# Side-chain requirements of a helical minibinder against MarR

A surface that mixes hydrocarbon with charge poses a double problem: a binder must shield nonpolar side chains from water without stranding the charged groups beside them. The largely helical site considered here, on the multiple antibiotic resistance protein MarR, is such a surface. All structures and effects on binding described below are computational predictions rather than measurements.

Target sequence: MSDNTSLESIFRLVHSLKRQMSEQIESLDSEIAPMNIRVMKIITKKSPCTAIDIAHFLNRDKAQVTRLINALISQELVKKSPNPEDKRSQLLVLTDKGQEIMSKVSNIDQEMLQRMTKGMADDELEQFQKVANKMAHNLES

Starting minibinder, 67 residues: SYMERMYAIALDAFLKALELLGKVENAGGDEELRKKYLDQLFDVAYEAMDLMDQEEEKERRRQRRGQ

Structure prediction before any mutation:
């Protein structure tokens, strides 16, 4: 089996996952994109959370992150609160609407994982991981 | 090229996801550890989706400018 065939199979899997997840997320709210979800996930996991924290996690400059945050605030998914440790910055938290959206996203995530792995034996996953790791190692040299 | 960058994004995400899936399975009944690795797994997926969206937008802008 050639390298092109393996890459095509991997691309097809990832693209199929992207299409299915994007479709489910769009049905929740047509204005929410994967980057918005990443920002909201960071706010949930990093409490307290600032714009600098988000920029660090996303490896993006603060100006780009500020625009993403402002869009989420305008959609009423995120709000600012005072930062008691640094008056020059503000903390970011999800609104009730933001929390509700992220709860539905969590359900989508879990359902997609279950669909993708349905019928796979544990040793099938281990074998696939070993082969994929060898391919990754070959690309690193 | 555009397709080479898309394949690279997909491959990188796939390898990260497989490693994390293995960690989820190895966590067994440890619900906190399973949740940690599942959270990381889903972040890999959303990162890949975002990177692919960025490449698609760059390609759409190139095609519009070429007309």
């Amino acid at each position: 089996m050639s390298d092109n065939t393996s890459l095509e199979s991997i691309f097809r899997l990832v693209h199929s996952l992207k299409r299915q997840m994007s479709e489910q997320i769009e049905s929740l709210d047509s204005e929410i994109a994967p980057m918005n979800i990443r920002v909201m996930k960071i706010i949930t996991k990093k409490s307290p959370c600032t714009a600098i924290d988000i920029a660090h996690f996303l490896n993006r400059d603060k100006a780009q992150v500020t625009r993403l945050i402002n869009a989420l605030i305008s959609q009423e998914l995120v709000k600012k609160s005072p930062n008691p440790e640094d008056k020059r910055s503000q903390l970011l938290v999800l609104t009730d609407k933001g929390q509700e959206i992220m709860s539905k996203v969590s359900n989508i995530d879990q359902e997609m994982l279950q669909r993708m792995t349905k019928g796979m034996a544990d040793d099938e996953l281990e074998q696939f991981q070993k082969v994929a790791n060898k391919m990754a190692h070959n690309l690193e040299s | 090229s555009y397709m080479e960058r898309m394949y690279a994004i997909a491959l990188d995400a796939f390898l990260k996801a497989l490693e994390l899936l293995g960690k989820v399975e190895n966590a067994g009944g440890d619900e906190e550890l399973r949740k940690k690795y599942l959270d990381q797994l889903f972040d890999v997926a959303y990162e890949a989706m975002d990177l692919m969206d960025q490449e698609e937008e760059k390609e759409r802008r190139r095609q519009r400018r070429g007309q």

Each design is made from, and compared with, the working design, meaning the best variant up to that point. Mutations are always in the binder, and target residues are identified as such.

## 1. Leucine 11 to methionine

Mutating leucine 11 to methionine leaves predicted binding about the same. On helix 1, Leu11 rests against target Ile10, and methionine reaches target Leu7 as well. Meanwhile, binder Phe14 loses target Leu13 and binder Leu18 loses target Phe128, so gains and losses may cancel. Leucine stays.

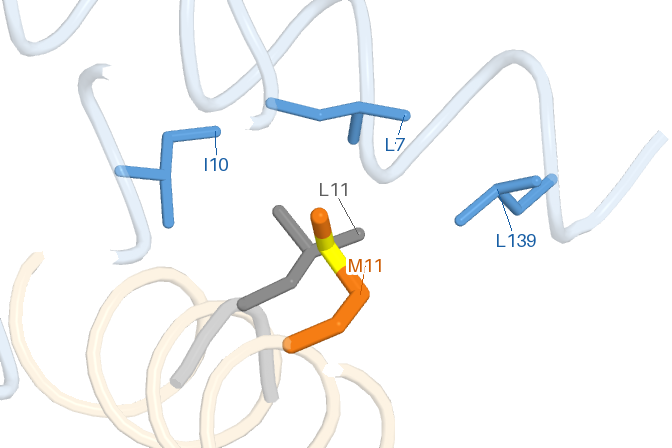
Leucine 11 to methionine near target Leu7, Ile10 and Leu139, with the old side chain gray, the new one orange and target residues blue. The close-ups each come from a single predicted structure, whose polar contacts are dashed; the description keeps to bonds found in a majority of the models.

## 2. Phenylalanine 14 to leucine

The design carrying phenylalanine 14 to leucine ranks about level with the working design. The ring on helix 1 meets target Ile10, Leu13 and Phe128, whereas leucine keeps only Ile10. A smaller hydrophobic group appears tolerable, although the contacts do not explain why the loss costs so little. The mutation is not adopted.

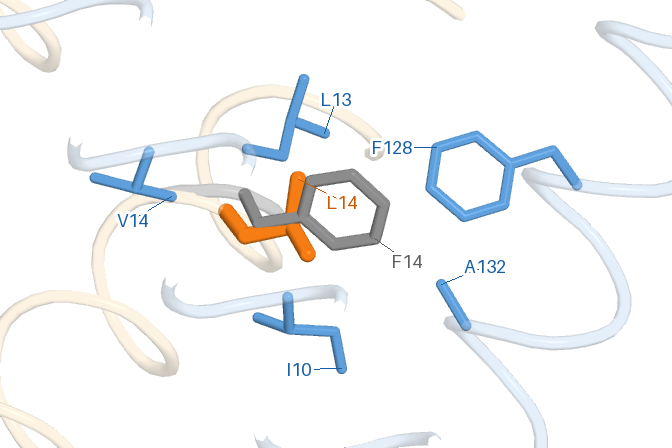
Phenylalanine 14 to leucine among target Ile10, Leu13 and Phe128.

## 3. Aspartate 43 to asparagine, glutamine 54 to glutamate

Together, aspartate 43 to asparagine and glutamine 54 to glutamate are predicted to weaken binding. Both lie on helix 2, where Asp43 forms a salt bridge with target Arg38 and Gln54 grazes target Arg60. The mutant cannot be placed reliably on MarR. Neutralizing the aspartate is a plausible cause, but neither mutation is isolated, and both are discarded.

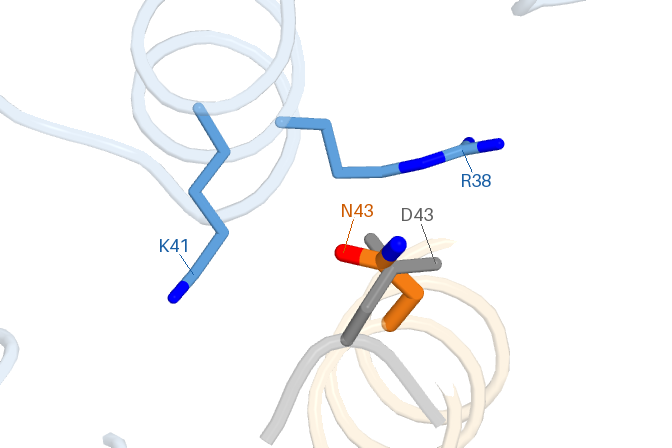
Aspartate 43 to asparagine beside target Arg38 and Lys41.

## 4. Alanine 10 to leucine

Changing alanine 10 to leucine is expected to reduce affinity. The alanine methyl group on helix 1 fits against target Phe11 and Val14. With leucine, no dependable model of the complex emerges, which suggests that the helices approach too closely here for a bulkier group. Alanine is retained.

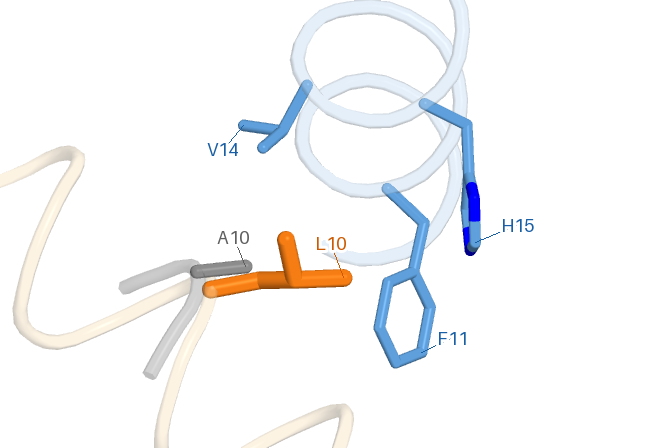
Alanine 10 to leucine facing target Phe11, Val14 and His15.

## 5. Mutations at positions 18, 50 and 56

A design combining leucine 18 to asparagine, aspartate 50 to tryptophan and glutamate 56 to aspartate ranks worse. Beforehand, Leu18 on helix 1 contacts target Phe128 and Ala132. On helix 2, Asp50 lies against target Met35 and pairs with target Arg60, while Glu56 pairs with target Lys18. The mutant's binding geometry is uncertain, so lost packing cannot be separated from lost charge pairing. None of the mutations is kept.

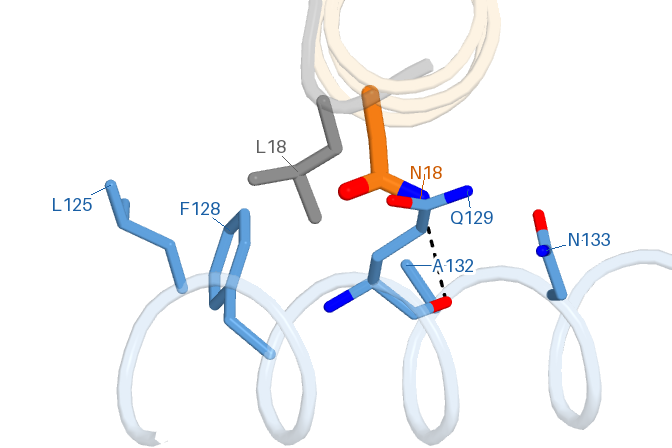
Leucine 18 to asparagine near target Phe128, Gln129 and Ala132.

## 6. Glutamine 54 to asparagine

Predicted affinity is essentially unchanged on mutating glutamine 54 to asparagine. The glutamine on helix 2 only brushes target Arg60, a loop residue, and the shorter amide has no persistent partner. That marginal contact seems to contribute little. The working design remains the starting sequence.

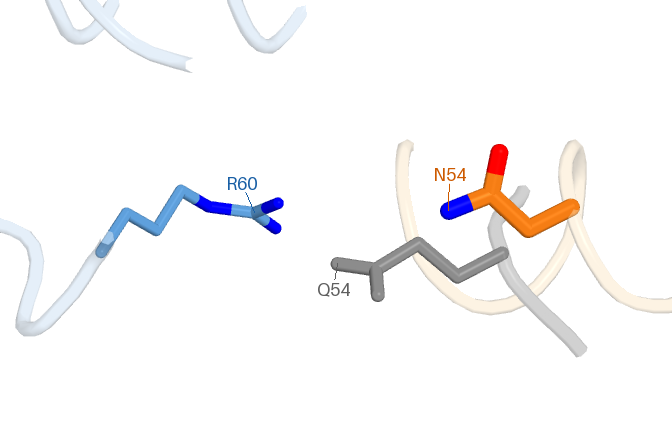
Glutamine 54 to asparagine beside target Arg60.

## 7. Mutations at positions 10, 42 and 46

With alanine 10 to isoleucine, phenylalanine 42 to threonine and tyrosine 46 to aspartate, predicted binding is far weaker. On helix 2, Phe42 normally covers target Asp109, Gln110 and Leu113. Tyr46 lies among target Met21, Ile25, Pro34, Ile37, Arg38 and Lys41 and hydrogen bonds to target Asp109.

The mutant has no trustworthy bound arrangement and is rejected. Removing the rings, bringing a carboxylate toward target Asp109 and crowding binder position 10 could each contribute.

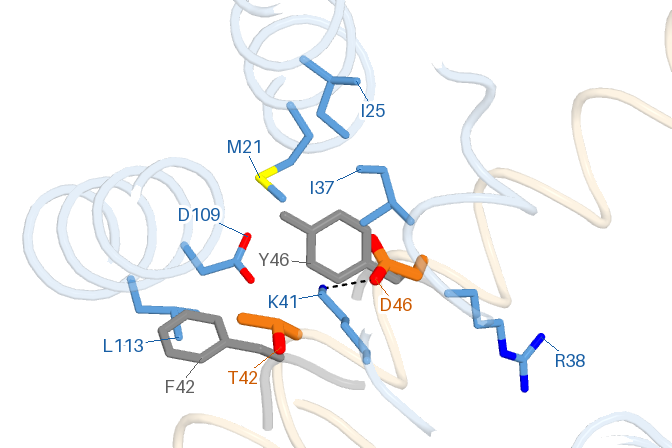
Tyrosine 46 to aspartate and phenylalanine 42 to threonine, with target Met21, Ile37, Asp109 and Leu113.

## 8. Methionine 49 to phenylalanine

Mutating methionine 49 to phenylalanine is predicted to strengthen binding greatly. From helix 2, methionine touches target Lys18, Met21, Ser22 and Pro34. The ring exchanges the Ser22 contact for one with target Leu17, and binder Met6 gains a contact with target Phe11. A broad, rigid side chain probably fills this largely nonpolar recess better than a flexible thioether. This variant becomes the working design.

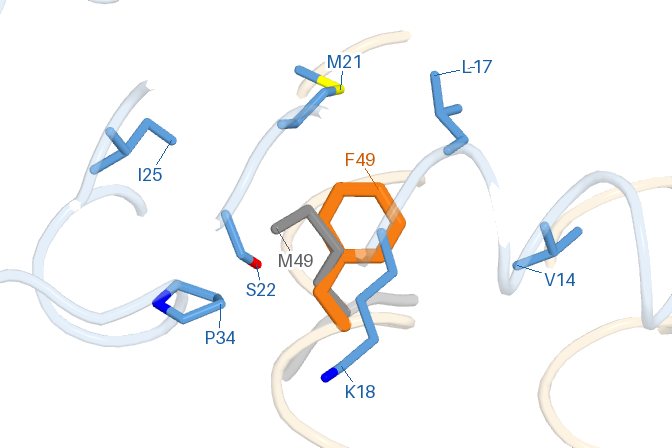
Methionine 49 to phenylalanine among target Leu17, Lys18, Met21 and Pro34.

## 9. Leucine 15 to alanine

Shortening leucine 15 to alanine gives a design that ranks worse. Leucine on helix 1 sits against target Ala136, whereas alanine merely skims target Leu139. Binder Leu11 picks up target Ile10, but this apparently does not replace the lost hydrophobic surface. Leu15 stays.

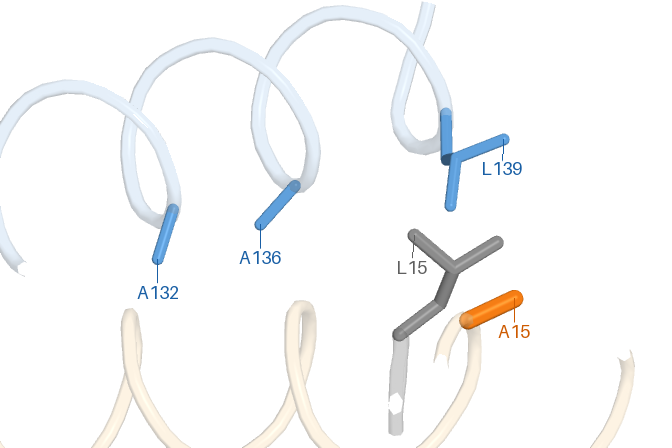
Leucine 15 to alanine opposite target Ala132, Ala136 and Leu139.

## 10. Mutations at positions 11, 50 and 56

Combining leucine 11 to valine, aspartate 50 to tryptophan and glutamate 56 to aspartate is expected to reduce affinity sharply. Valine loosens the helix 1 contact with target Leu7, which binder Tyr7 also loses. Tryptophan lies against target Met35, Leu58 and Arg60 but forfeits the aspartate's salt bridges to target Arg38 and Arg60. Asp56 no longer reaches target Lys18.

Lost charge pairing may explain much of the decline, despite a new bridge from binder Asp43 to target Lys41, but the effects are confounded. The set is dropped.

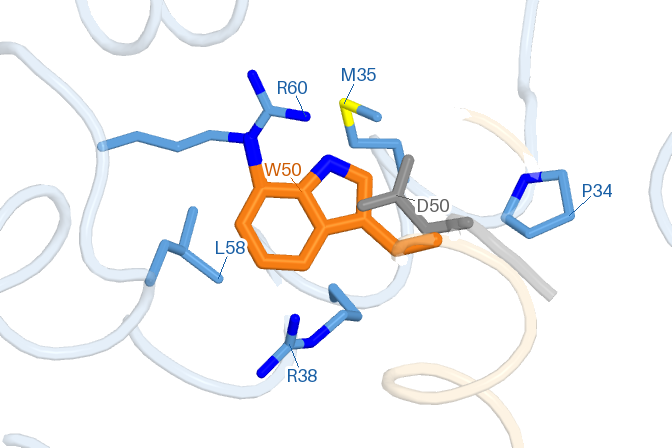
Aspartate 50 to tryptophan near target Met35, Arg38, Leu58 and Arg60.

## 11. Mutations at positions 18, 25 and 26

Leucine 18 to serine, glutamate 25 to arginine and asparagine 26 to alanine together give stronger predicted binding. All are on helix 1. Position 18 trades packing against target Phe128 and Ala132 for a backbone hydrogen bond with target Gln129. Glu25 scarcely reaches that glutamine, whereas Arg25 hydrogen bonds to the backbone of target Asp122 and lies along target Leu125 and Glu126. Position 26 has no stable contact in either form.

A cation plausibly suits this acidic patch, although its contribution is not isolated. All three mutations enter the working design.

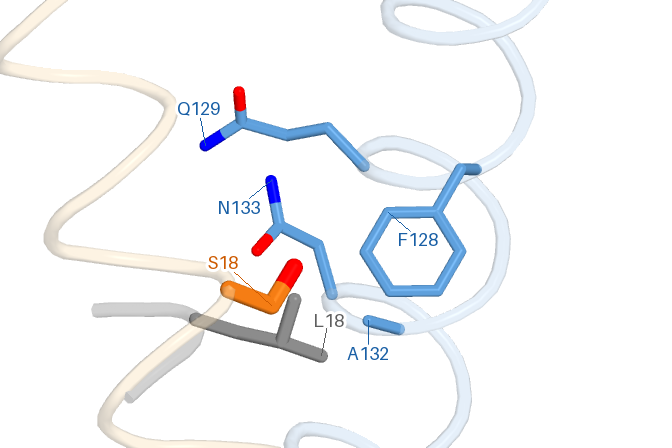
Leucine 18 to serine beside target Phe128, Gln129 and Ala132.

## 12. Glycine 22 to threonine, aspartate 50 to glutamate

The pairing of glycine 22 to threonine with aspartate 50 to glutamate ranks worse. On helix 1, threonine turns a glancing contact with target Gln129 into a hydrogen bond. On helix 2, glutamate keeps target Met35 and Arg60 but loses both packing and a salt bridge with target Arg38, which now touches binder Tyr46. The extra methylene may misplace the carboxylate, though a cost from threonine cannot be excluded. Neither is kept.

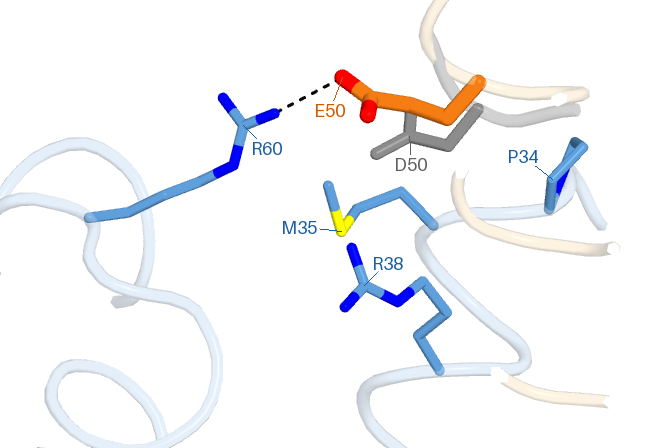
Aspartate 50 to glutamate with target Met35, Arg38 and Arg60.

## 13. Glutamate 19 to arginine

Changing glutamate 19 to arginine makes no appreciable difference to predicted binding. This helix 1 residue shifts from a faint contact with target Gln129 to faint ones with target Ala136 and Glu140, while binder Arg25 loses target Leu125. The position seems too peripheral for its charge to matter much, and glutamate remains.

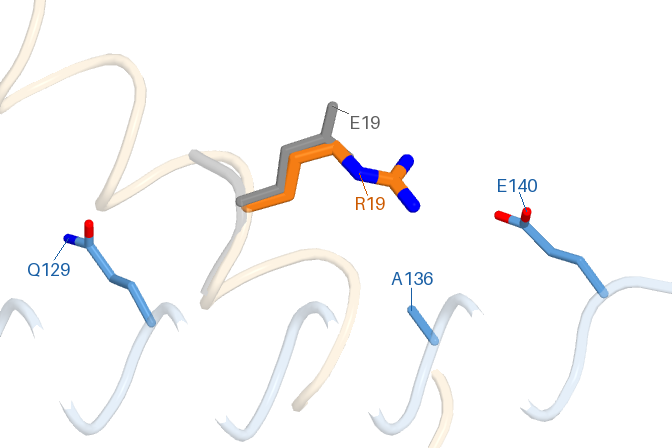
Glutamate 19 to arginine near target Gln129, Ala136 and Glu140.

## 14. Mutations at positions 7, 43 and 47

Introducing tyrosine 7 to leucine, aspartate 43 to tyrosine and glutamate 47 to proline is predicted to weaken binding severely. On helix 1, the new leucine preserves contacts with target Leu7 and Phe11. Tyr43 replaces salt bridges to target Lys41 and Lys45 with packing against those lysines and target Ile42 and Phe57. Position 47 moves from target Arg38 to Phe57.

Elsewhere, binder Leu21 and Leu38 gain contacts, while binder Met3, Leu11 and Tyr46 lose some. Proline lacks a backbone amide hydrogen and may distort helix 2, compounding the lost ion pairs. The working design is unchanged.

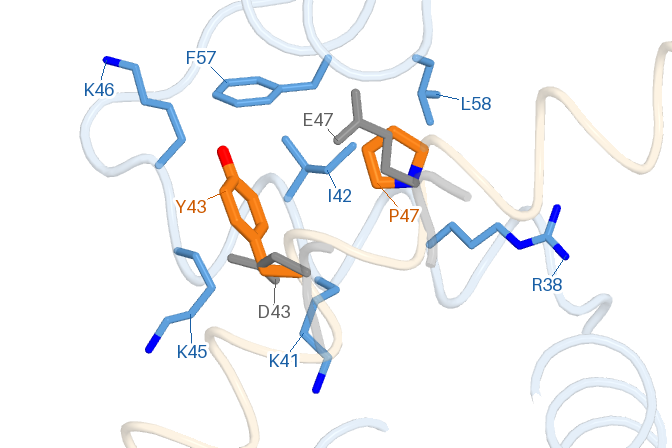
Aspartate 43 to tyrosine and glutamate 47 to proline, with target Arg38, Lys41, Lys45 and Phe57.

## 15. Aspartate 53 to valine

The single mutation of aspartate 53 to valine ranks far worse. Aspartate on helix 2 forms a salt bridge with target Lys18, which valine hardly touches. Binder Asp39 also loses its bridge to target Lys45, and binder Met3 and Asp50 lose some packing, although binder Arg25 and Tyr46 gain interactions. Removing a counter-charge for Lys18 is the likeliest cause, perhaps aggravated by valine's low helix propensity. Asp53 is retained.

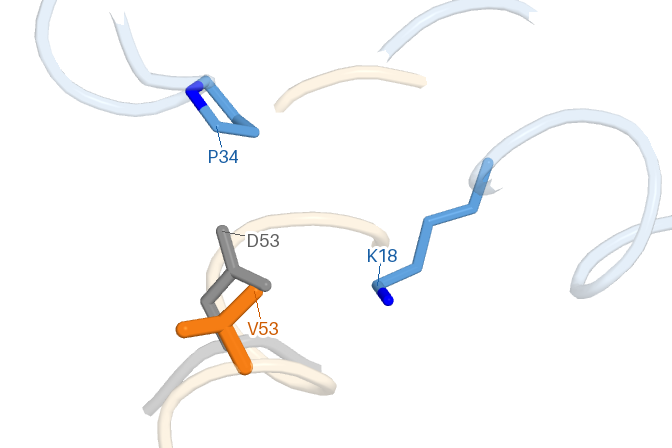
Aspartate 53 to valine beside target Lys18 and Pro34.

## 16. Leucine 38 to isoleucine, glutamate 47 to serine

Jointly, leucine 38 to isoleucine and glutamate 47 to serine are expected to enhance affinity. On helix 2, leucine only grazes target Leu113, whereas isoleucine settles against target Asp109, Gln110 and Leu113. Serine maintains the contact with target Arg38 and adds a hydrogen bond to it.

Binder Ala10, Phe42 and Tyr46 gain target Ile10, Met112 and Arg38, respectively, while binder Tyr46 and Met52 lose packing with target Asp109 and Lys18. The pair may seat the helix more snugly, and both mutations are carried forward.

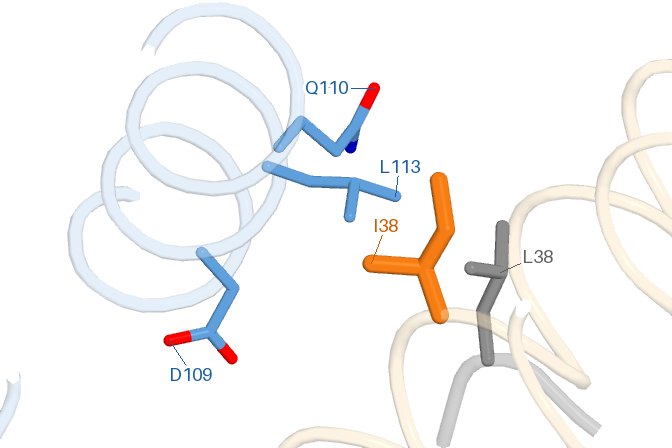
Leucine 38 to isoleucine facing target Asp109, Gln110 and Leu113.

## 17. Isoleucine 38 to histidine

Predicted binding is weaker after mutating isoleucine 38 to histidine. The imidazole loses target Asp109 and only brushes target Gln110 and Leu113. Binder Ala10, Asp39 and Phe42 also lose interactions, while binder Phe14, Ser18 and Tyr46 gain some. A flat, polar ring probably fits this spot less well than isoleucine's particular branched shape. Ile38 stays.

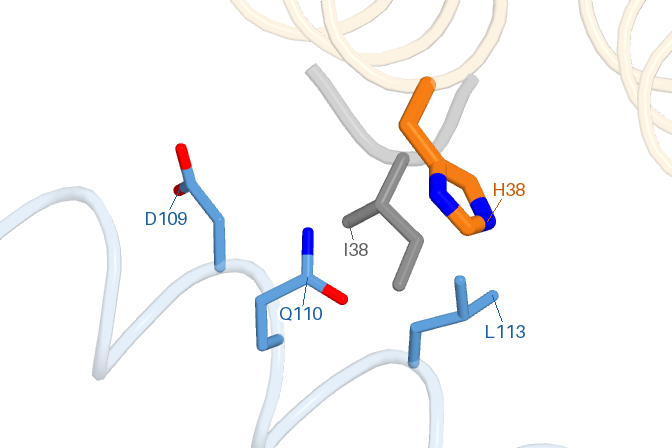
Isoleucine 38 to histidine beside target Asp109, Gln110 and Leu113.

## 18. Mutations at positions 18, 21 and 58

A design with serine 18 to alanine, leucine 21 to tyrosine and lysine 58 to glutamate ranks about the same. On helix 1, alanine keeps the contact with target Phe128 and adds a backbone hydrogen bond to target Gln129. Tyrosine retains target Leu113 and Thr117 and also reaches target Leu125. Position 58 on helix 2 has no lasting partner either way. The added contacts bring no evident net benefit, and the mutations are not adopted.

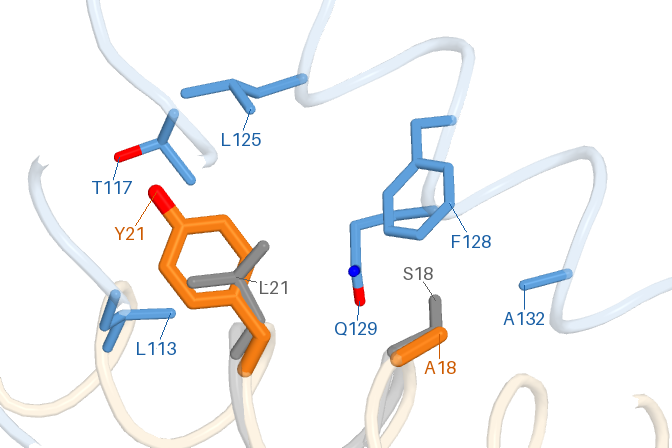
Leucine 21 to tyrosine and serine 18 to alanine, with target Leu113, Thr117, Leu125 and Phe128.

## The final design and what the site favors

Design 16 is the best overall, ranking far better than the start, with a confidently modelled interface. It carries leucine 18 to serine, glutamate 25 to arginine, asparagine 26 to alanine, leucine 38 to isoleucine, glutamate 47 to serine and methionine 49 to phenylalanine.

Final sequence: SYMERMYAIALDAFLKASELLGKVRAAGGDEELRKKYIDQLFDVAYSAFDLMDQEEEKERRRQRRGQ

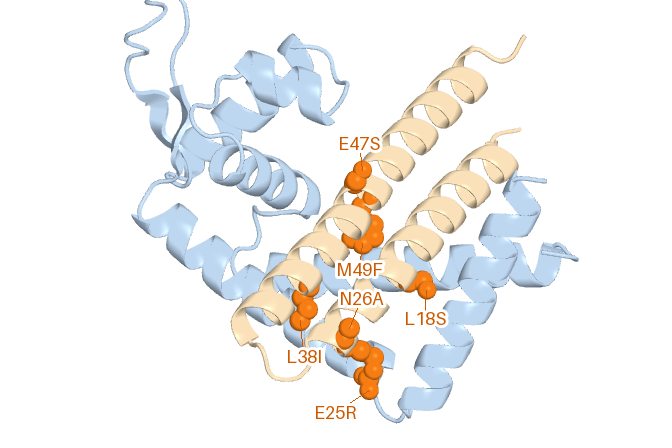
The final complex, with MarR pale blue, the binder pale orange and side chains that differ from the start as orange spheres.

The predictions favor a hydrophobic ridge along binder helix 2. Phenylalanine at 49, against target Leu17, Lys18 and Met21, has the clearest individual support, and isoleucine is preferred to histidine at 38. Binder Phe42 and Tyr46 make broad contacts, though their importance is inferred from a combined change. Helix 1 is best served by a small residue at 10 and leucine rather than alanine at 15, while positions 11 and 14 accept methionine and leucine, respectively.

Around this core, the predictions favor complementary charge: binder Asp53 for target Lys18, Asp50 for target Arg38 and Arg60, and Asp39 and Asp43 for target Lys41 and Lys45. Arginine at 25 near target Asp122, a small residue at 18 and serine at 47 are supported only in combinations. Positions 19 and 54 appear more permissive. The models disfavor added bulk at 10 and removal of the acid at 53, and, less directly, replacement of the other interfacial acids on helix 2, loss of its aromatic rings or a proline within it.